Fitting a nanobody to a helical protein surface

A helical surface poses a mixed chemical problem: small side chains, greasy patches and charges lie side by side, and a binder must cover them closely without stranding polar groups away from water. The target here was a cytosolic protein from Alphaproteobacteria, possibly a single domain of it, and the binder was a nanobody. Nothing was tested at the bench, so every structure and every effect on binding was a model's prediction.

Target sequence: MPRVAEIEPARALRQSPGKALPFLQPLHADSAPYVQDTVGNWLNDASKDQPDWVRSLCAQWSAENPGRATARICQRALRSIKPKP

Starting nanobody: QVQLQESGGGLVQAGDSLRLSCAASGRTSDIDALGWFRQAPGKEREFVAGIMVRYGTTHYADFVKGRFTISRDNVKNTVYLQMNSLKPEDTAVYYCAAIRVTTDSDTEYVRYYWGQGTQVTVSS

The predicted pose of the binder on its target:
Amino acid sequence: MPRVAEIEPARALRQSPGKALPFLQPLHADSAPYVQDTVGNWLNDASKDQPDWVRSLCAQWSAENPGRATARICQRALRSIKPKP
Amino acid sequence: QVQLQESGGGLVQAGDSLRLSCAASGRTSDIDALGWFRQAPGKEREFVAGIMVRYGTTHYADFVKGRFTISRDNVKNTVYLQMNSLKPEDTAVYYCAAIRVTTDSDTEYVRYYWGQGTQVTVSS
């Protein structure tokens, strides 16, 4: 899975997810389902500690690329986030 | 819920600068990103620039190439687009957008709020 190899080291960055952005940004509209799943799952894990960051990133990525790949990533990333009151 | 009002559009010459403003009002506390989009006649609306509201991080479409700068005034709830070195290809209606992530629906994860747009025309 060479396109996602940089994400594995980025797991240690879930407490500081902005530092992972250079590794995540090139992948946010990738058409390959395994890339989408890997990025989405990484973001879902990060959202358990940094939910507002993941929410903001998904808003920004959806603006940049409103296609199906980005939608799949963001829906996966957001699946554990509770609605705001 | 959120109302957006753009201003600053107009007719300019190639090479000129223009600054667009977008005032946001209403329920603004849940907005995750603010951005600028544009639509030329017969083309799809396209992303120009965005800012992550909580973090201040900015992103730009590749065609911007450093010519445009998005910024935000947190106190006034106003976002700006400084457009320098304008080209005839930049001619479009420019829209301000507010983007909210929603987790209240299993069919949508983002909601857009749009302004009415402001015309920018760049003559050669």
């Amino acid at each position: 899975m060479p396109r996602v190899a940089e994400i594995e080291p980025a797991r240690a960055l879930r407490q500081s997810p902005g530092k992972a952005l250079p590794f995540l940004q090139p992948l946010h509209a990738d058409s390959a389902p395994y890339v989408q799943d890997t990025v989405g799952n990484w973001l879902n894990d990060a959202s358990k500690d940094q939910p507002d960051w993941v929410r903001s990133l998904c808003a920004q990525w959806s603006a940049e690329n409103p296609g199906r790949a980005t939608a799949r990533i963001c829906q996966r990333a957001l699946r554990s986030i509770k609605p705001k009151p | 819920q959120v109302q957006l009002q753009e201003s600053g559009g107009g007719l300019v010459q190639a090479g000129d600068s223009l600054r667009l403003s977008c005032a946001a009002s209403g329920r603004t506390s849940d907005i995750d990103a603010l951005g600028w989009f544009r639509q030329a006649p017969g083309k799809e609306r396209e992303f120009v620039a965005g800012i992550m509201v909580r973090y201040g991080t900015t992103h730009y479409a590749d065609f911007v190439k450093g010519r445009f700068t998005i910024s935000r005034d947190n106190v006034k709830n106003t976002v700006y687009l400084q457009m320098n070195s304008l080209k005839p290809e930049d001619t479009a209606v420019y829209y301000c957008a507010a983007i909210r992530v929603t987790t209240d629906s299993d069919t949508e994860y983002v909601r857009y709020y749009w302004g009415q747009g402001t015309q920018v025309t760049v003559s050669s």

Numbering runs sequentially along each chain and follows no antibody scheme. At the start, the nanobody's first two binding loops, CDR1 and CDR2, lay along the target's helical stretch from Asp52 to Glu64. Framework residues Phe37 and Phe47 covered target Ala63, while the third loop, CDR3, reached across to target Ala71 through Ile81. A script chose the substitutions, all in the binder, and each variant was built on and compared with the current lead, initially the starting design.

The first variant put asparagine in place of Tyr55 in CDR2 and arginine in place of Ile99 in CDR3. The tyrosine had rested on target Asp52, Trp53 and Ser56, hydrogen-bonding to the Trp53 backbone, while the isoleucine had covered target Ala59. By the score, the variant was far inferior. No reliable binding pose emerged, perhaps because two packing groups had become strongly polar.

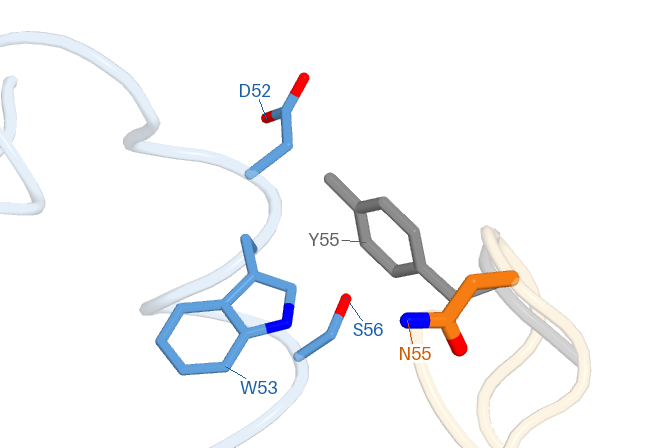
Asparagine (orange) in place of Tyr55 (gray), overlaid on the lead's pose beside target Asp52, Trp53 and Ser56 (blue). Here and below, any dashes link polar atoms that lie close in one sampled model; some don't hold up in repeat predictions, and the text doesn't count them.

Next came aspartate in place of Thr103 and phenylalanine in place of Tyr109, both in CDR3. The threonine had touched target Ile81; the tyrosine had hydrogen-bonded to target Ser62 and nestled against Ala71, Cys74, Gln75 and Leu78. This pair was far inferior, with an uncertain pose. The missing hydroxyl or a charge beside the greasy isoleucine could have been responsible.

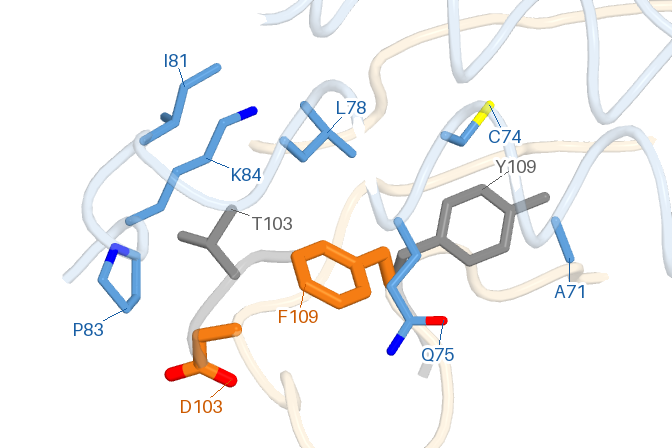
Phenylalanine in place of Tyr109 and aspartate in place of Thr103, with target Cys74, Leu78 and Ile81.

Arginine in place of Ile99, over target Ala59, was then paired with asparagine in place of CDR3's Asp104, which had grazed target Pro83. The result was much inferior and could not be placed reliably. A long, charged side chain plausibly suited alanine's methyl group poorly, though arginine was never tested alone.

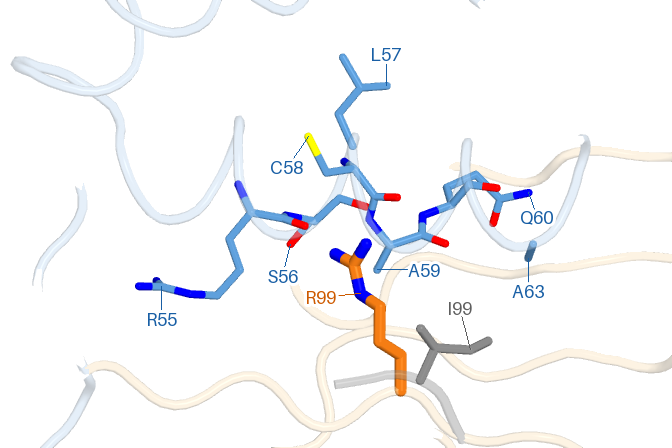
Arginine in place of Ile99, overlaid near target Ala59, Gln60 and Ala63.

Another variant carried asparagine in place of both Asp30 in CDR1, which had brushed target Lys84, and Tyr112 in CDR3, which had hydrogen-bonded to the backbone of target Ser62. It proved far inferior, leaving no trustworthy pose. Asparagine may have been too short to stand in for the ring.

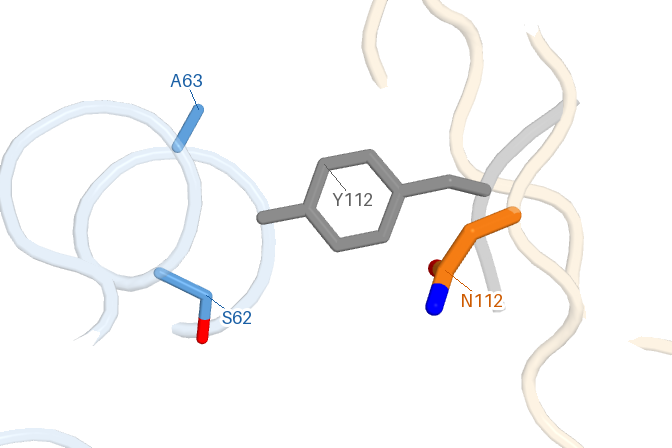
Asparagine in place of Tyr112, overlaid beside target Ser62 and Ala63.

Tryptophan in place of Tyr55 and threonine in place of Tyr109 altered the contacts around target Trp53 and Leu78, respectively. The score was far inferior and the pose unresolved. One side chain grew while the other shrank, so crowding and lost packing were both possible.

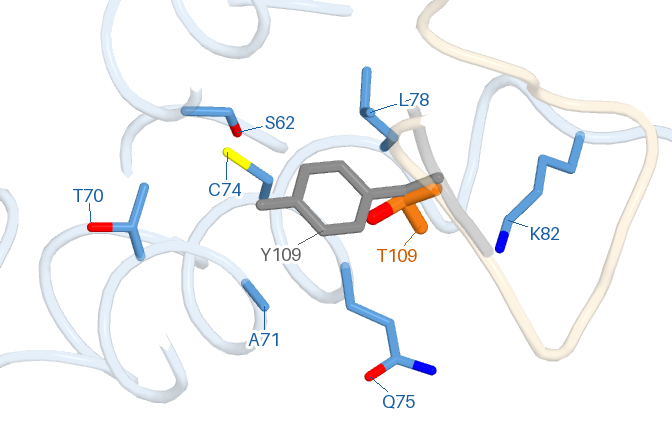
Threonine in place of Tyr109, with target Ser62, Cys74, Gln75 and Leu78.

Within CDR3, valine went in place of Thr102, which had no steady target contact, and tyrosine in place of Thr107, which had skimmed target Gln75. Superior by the score, this variant became the current lead. Neither new residue touched the target consistently, but binder Asp32 gained a salt bridge to target Arg55, binder Asp104 settled against target Pro83, and binder Arg54 approached the like charge of target Lys84. A shift in loop shape was conceivable, though direct contacts did not explain the gain.

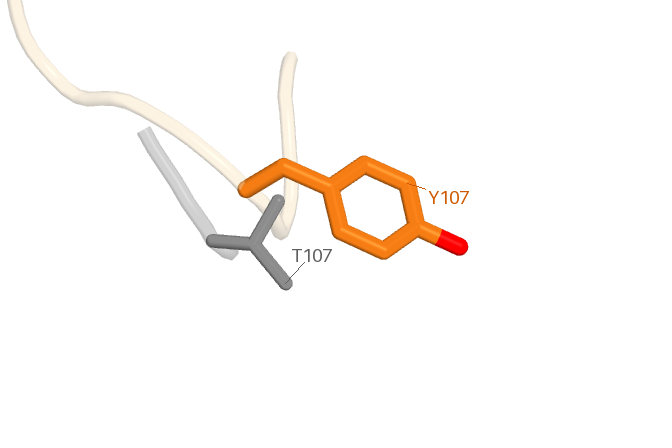
Tyrosine in place of Thr107, with no target residue near enough to draw.

Phenylalanine in place of Tyr55, the hydrogen-bond partner of target Trp53, came with tyrosine in place of Ile99, over target Ala59. Against the new lead this was far inferior, and its placement was doubtful. Losing a hydroxyl at one position or adding bulk at the other could each have hurt.

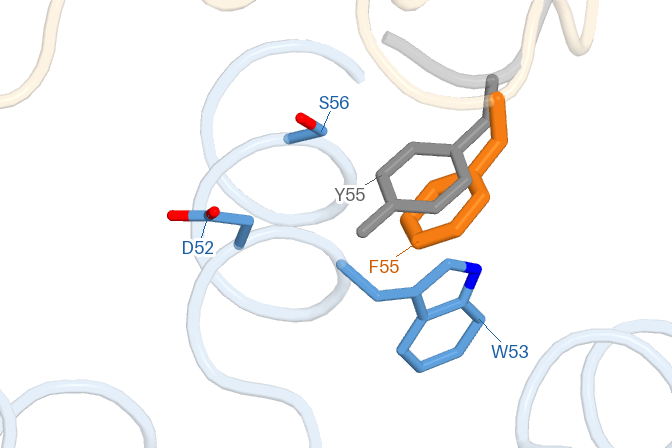
Phenylalanine in place of Tyr55, overlaid beside target Asp52, Trp53 and Ser56.

Two CDR3 neighbors of target Ser62 changed together, with leucine in place of Val110, which had leaned on it, and phenylalanine in place of Tyr112, which had bonded to its backbone. The variant was markedly inferior, without a dependable pose. The longer leucine may have crowded the helix, but this pair alone could not separate the effects.

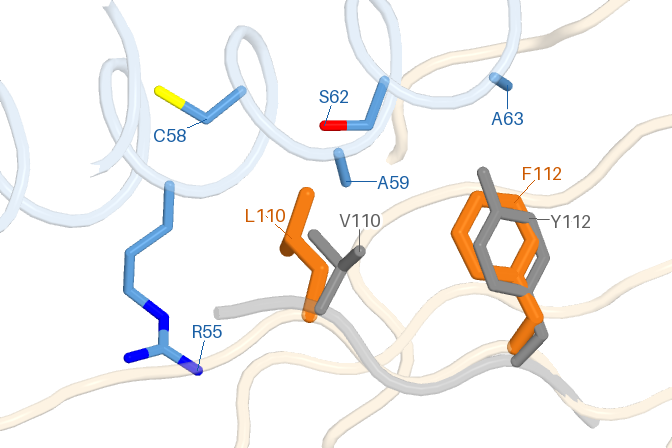
Leucine in place of Val110 and phenylalanine in place of Tyr112, overlaid near target Cys58, Ser62 and Ala63.

Leucine in place of Ala33 in CDR1 accompanied histidine in place of Ile51 in CDR2. The alanine had touched target Ala59, and the isoleucine had made a backbone hydrogen bond with target Gln60. By the score this was far inferior, and no clear pose formed. Leucine might have been too large, or histidine might have disturbed the nanobody's own packing.

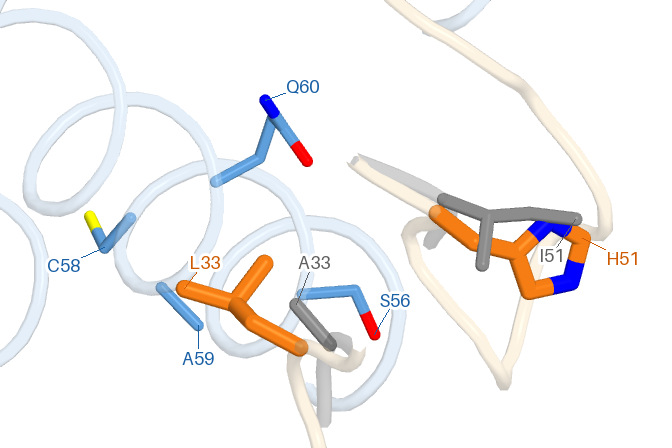
Leucine in place of Ala33 and histidine in place of Ile51, overlaid near target Ala59 and Gln60.

The following variant had phenylalanine in place of Ala33, against target Ala59, and isoleucine in place of Asp104, against target Pro83. It too was far inferior, its pose uncertain. A ring probably needed more room than the methyl group had occupied, although the isoleucine could have contributed.

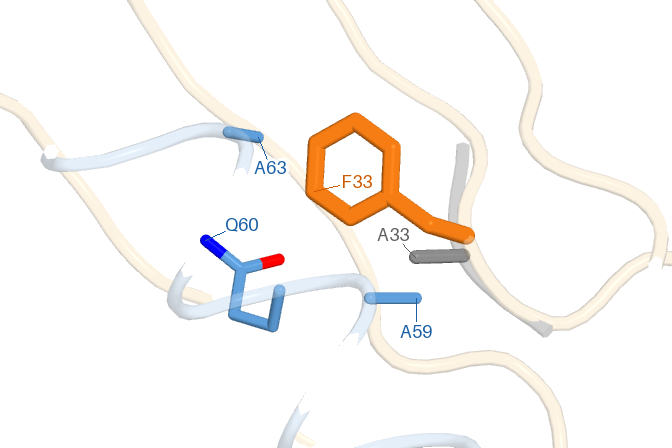
Phenylalanine in place of Ala33, overlaid near target Ala59, Gln60 and Ala63.

Valine in place of Ala33, beside target Ala59, was combined with phenylalanine in place of Tyr112, the backbone partner of target Ser62. This variant was superior by the score, and both substitutions entered the current lead. Valine reached target Gln60 as well as Ala59, and phenylalanine lay against target Ser62 and Ala63. Meanwhile, target Arg55 lost its salt bridge to binder Asp32 and a backbone hydrogen bond with binder Val101. Closer nonpolar packing apparently outweighed those losses, though neither substitution could be credited alone. The result also made Leu110 the likelier culprit in its earlier pairing with Phe112.

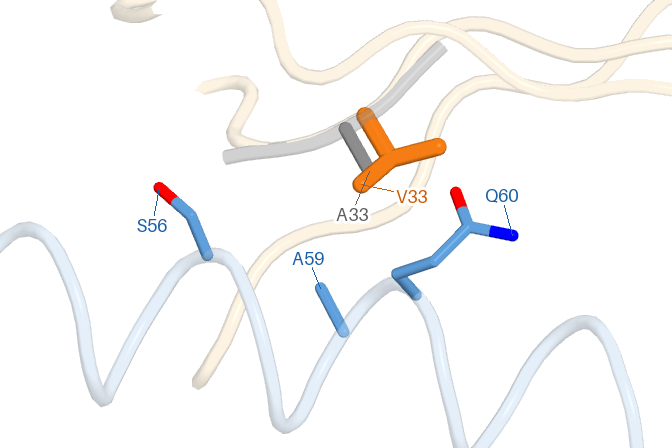
Valine in place of Ala33, with target Ser56, Ala59 and Gln60.

Histidine then went in place of Gly50 in CDR2, which had lightly touched target Gln60, and isoleucine in place of Val110, against target Ser62. The outcome was far inferior, with no credible pose. Both substitutions added volume where there may have been little space.

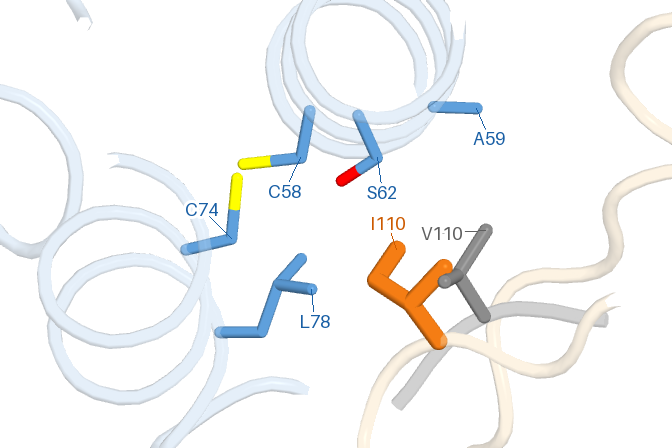
Isoleucine in place of Val110, with target Cys58, Ala59 and Ser62.

Leucine in place of His59, a CDR2 contact of target Gln60, came with serine in place of Tyr109, which had spanned target Ser62 and the patch around Leu78. This was greatly inferior by the score. Leucine touched target Gln60 and Glu64, and binder Ile99 gained target Ala63, but serine only grazed target Leu78. Losing the ring's broad coverage was the likeliest cost.

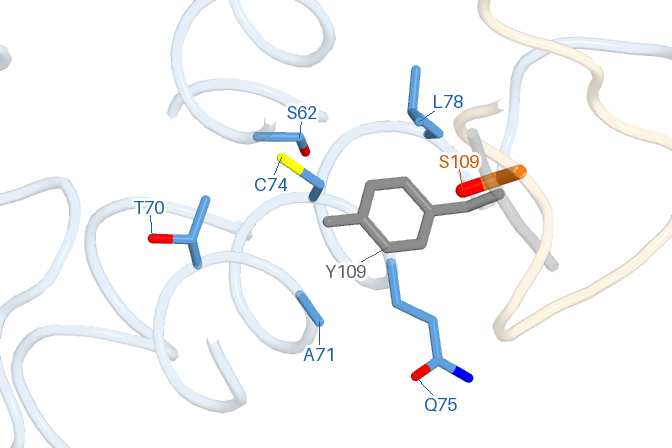
Serine in place of Tyr109, with target Ser62, Ala71, Cys74 and Leu78.

Proline in place of Asp30, near target Lys84, was tried with leucine in place of Phe112, which had covered target Ser62 and Ala63. The pair scored as far inferior and had no settled pose. Proline may have distorted CDR1, or leucine may have substituted poorly for a flat ring.

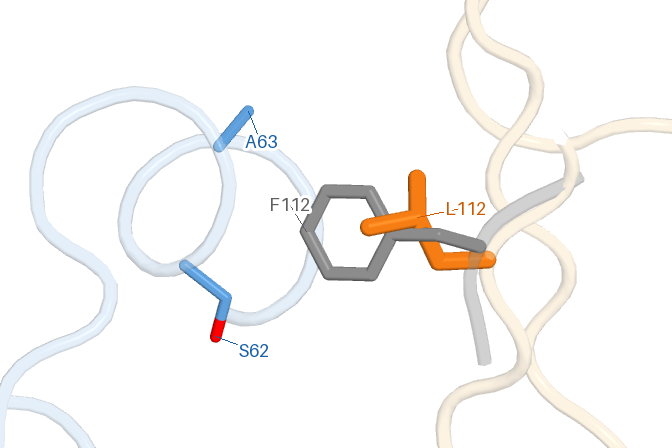
Leucine in place of Phe112, overlaid beside target Ser62 and Ala63.

Next were phenylalanine in place of Arg54, CDR2's salt-bridge partner for target Asp52, and tyrosine in place of Phe112, over target Ser62 and Ala63. The score was about level, and the current lead stayed. Phenylalanine merely brushed target Ser56, while tyrosine hydrogen-bonded to target Ser62 and the backbones of Ser62 and Ala63. Binder Tyr109 gained target Cys58 but lost its hydrogen bond, and binder Met52 lost contact with target Leu57 and Gln60. Gains and losses may have cancelled.

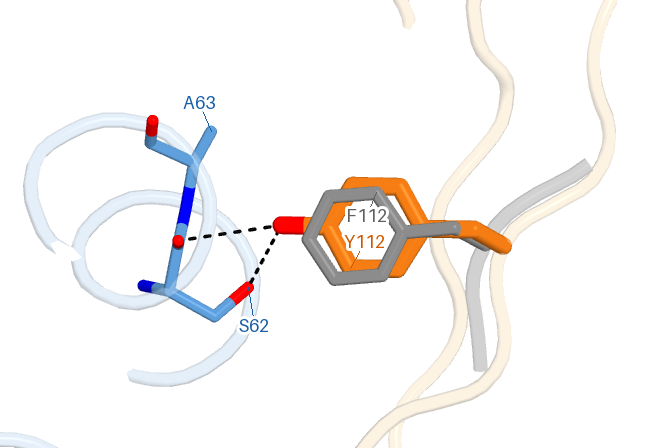
Tyrosine in place of Phe112, with target Ser62 and Ala63.

Leucine in place of Asp32 in CDR1 and tryptophan in place of Val101 in CDR3 changed two contacts of target Arg55; the valine had also touched target Ala59 and Leu78. The variant was far inferior, its placement unreliable. Tryptophan could have overfilled the space, and leucine removed a negative charge beside the arginine.

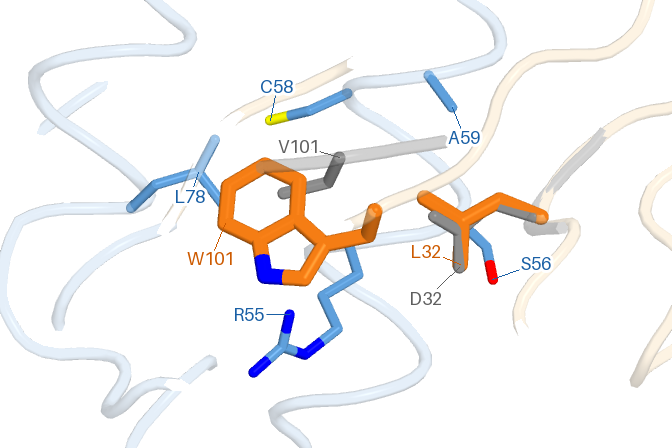
Tryptophan in place of Val101 and leucine in place of Asp32, overlaid near target Arg55, Ala59 and Leu78.

Phenylalanine in place of Val33, against target Ala59 and Gln60, was joined by arginine in place of Tyr109, on the patch around target Cys74 and Leu78. A far inferior score followed, with no convincing pose. Crowding at the first position and charge on a largely nonpolar surface at the second were both plausible causes.

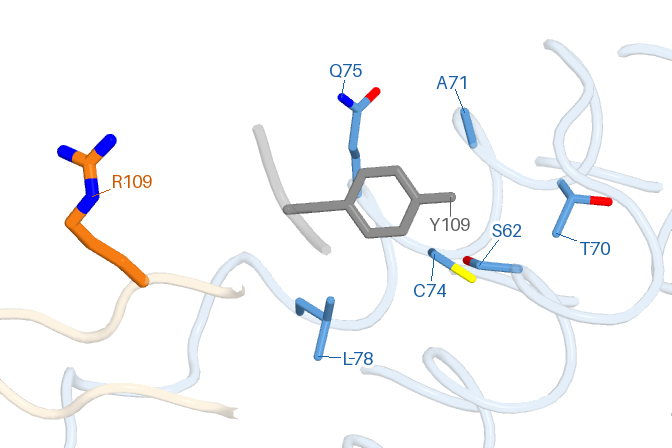
Arginine in place of Tyr109, overlaid near target Ser62, Cys74 and Leu78.

Tyrosine in place of Gly50, at the edge of target Gln60, came with methionine in place of Ile99, over target Ala59. This was much inferior, and its pose remained uncertain. Like histidine before it, tyrosine may not have fitted where glycine sat, though methionine's share was unknown.

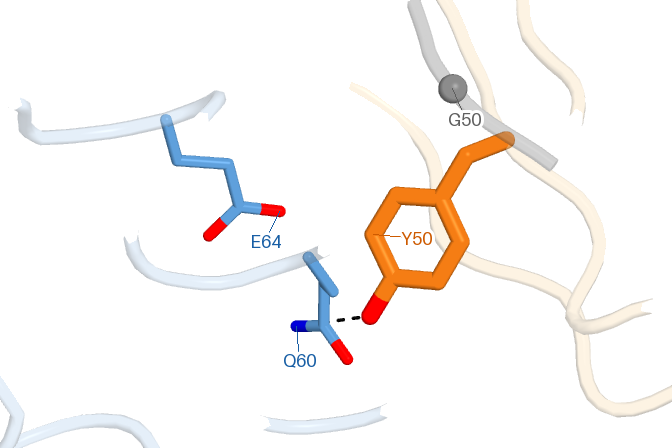
Tyrosine in place of Gly50, with target Gln60 and Glu64.

Asparagine in place of Asp30, which had brushed target Lys84, was paired with serine in place of Tyr109, the bridge from target Ser62 to Leu78. By the score, the variant was far inferior. Asparagine made no lasting contact, serine only skimmed target Gln75 and Leu78, and binder Phe112 lost target Ser62. Serine had now fared poorly with two different partners, which pointed toward the missing tyrosine.

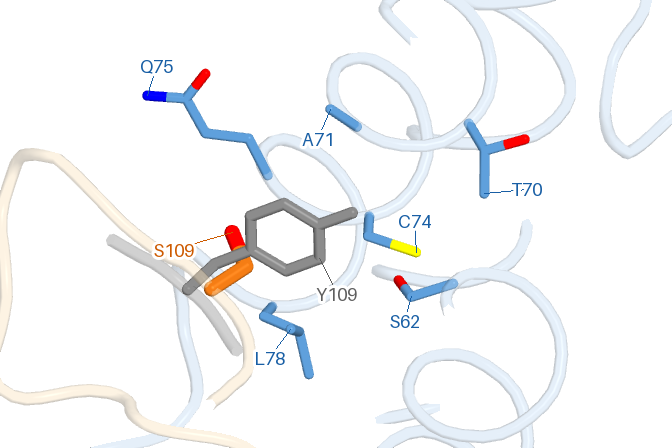
Serine in place of Tyr109, with target Ser62, Gln75 and Leu78.

The best design overall carried valine in place of Ala33, valine in place of Thr102, tyrosine in place of Thr107 and phenylalanine in place of Tyr112. It was far superior to the start by the score, and its interface was predicted with confidence.

Final nanobody: QVQLQESGGGLVQAGDSLRLSCAASGRTSDIDVLGWFRQAPGKEREFVAGIMVRYGTTHYADFVKGRFTISRDNVKNTVYLQMNSLKPEDTAVYYCAAIRVVTDSDYEYVRFYWGQGTQVTVSS

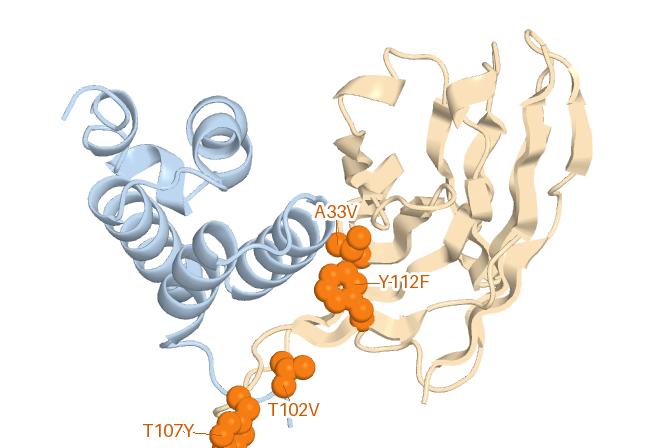
The final complex, with the target pale blue, the binder pale orange and the substituted side chains as orange spheres.

The predictions favored aromatic residues at both ends of the site: binder Tyr55 against target Asp52, Trp53 and Ser56, and binder Tyr109 linking target Ser62 to the patch from Ala71 to Leu78. Between them, they favored compact, branched nonpolar side chains, with binder Val33, Ile99 and Val101 around target Ala59 and binder Val110 beside target Ser62. Binder position 112 suited a ring, either phenylalanine or tyrosine, near the framework phenylalanines' contact on target Ala63. Individual salt bridges appeared negotiable, and binder Val102 and Tyr107 helped as a pair without steady contacts. Because substitutions always came in twos, the cautions remained inferences: the predictions favored keeping Tyr55 and Tyr109, avoiding charge at binder positions 99 and 109, and avoiding anything bulkier than glycine at 50 or valine at 33, 101 and 110.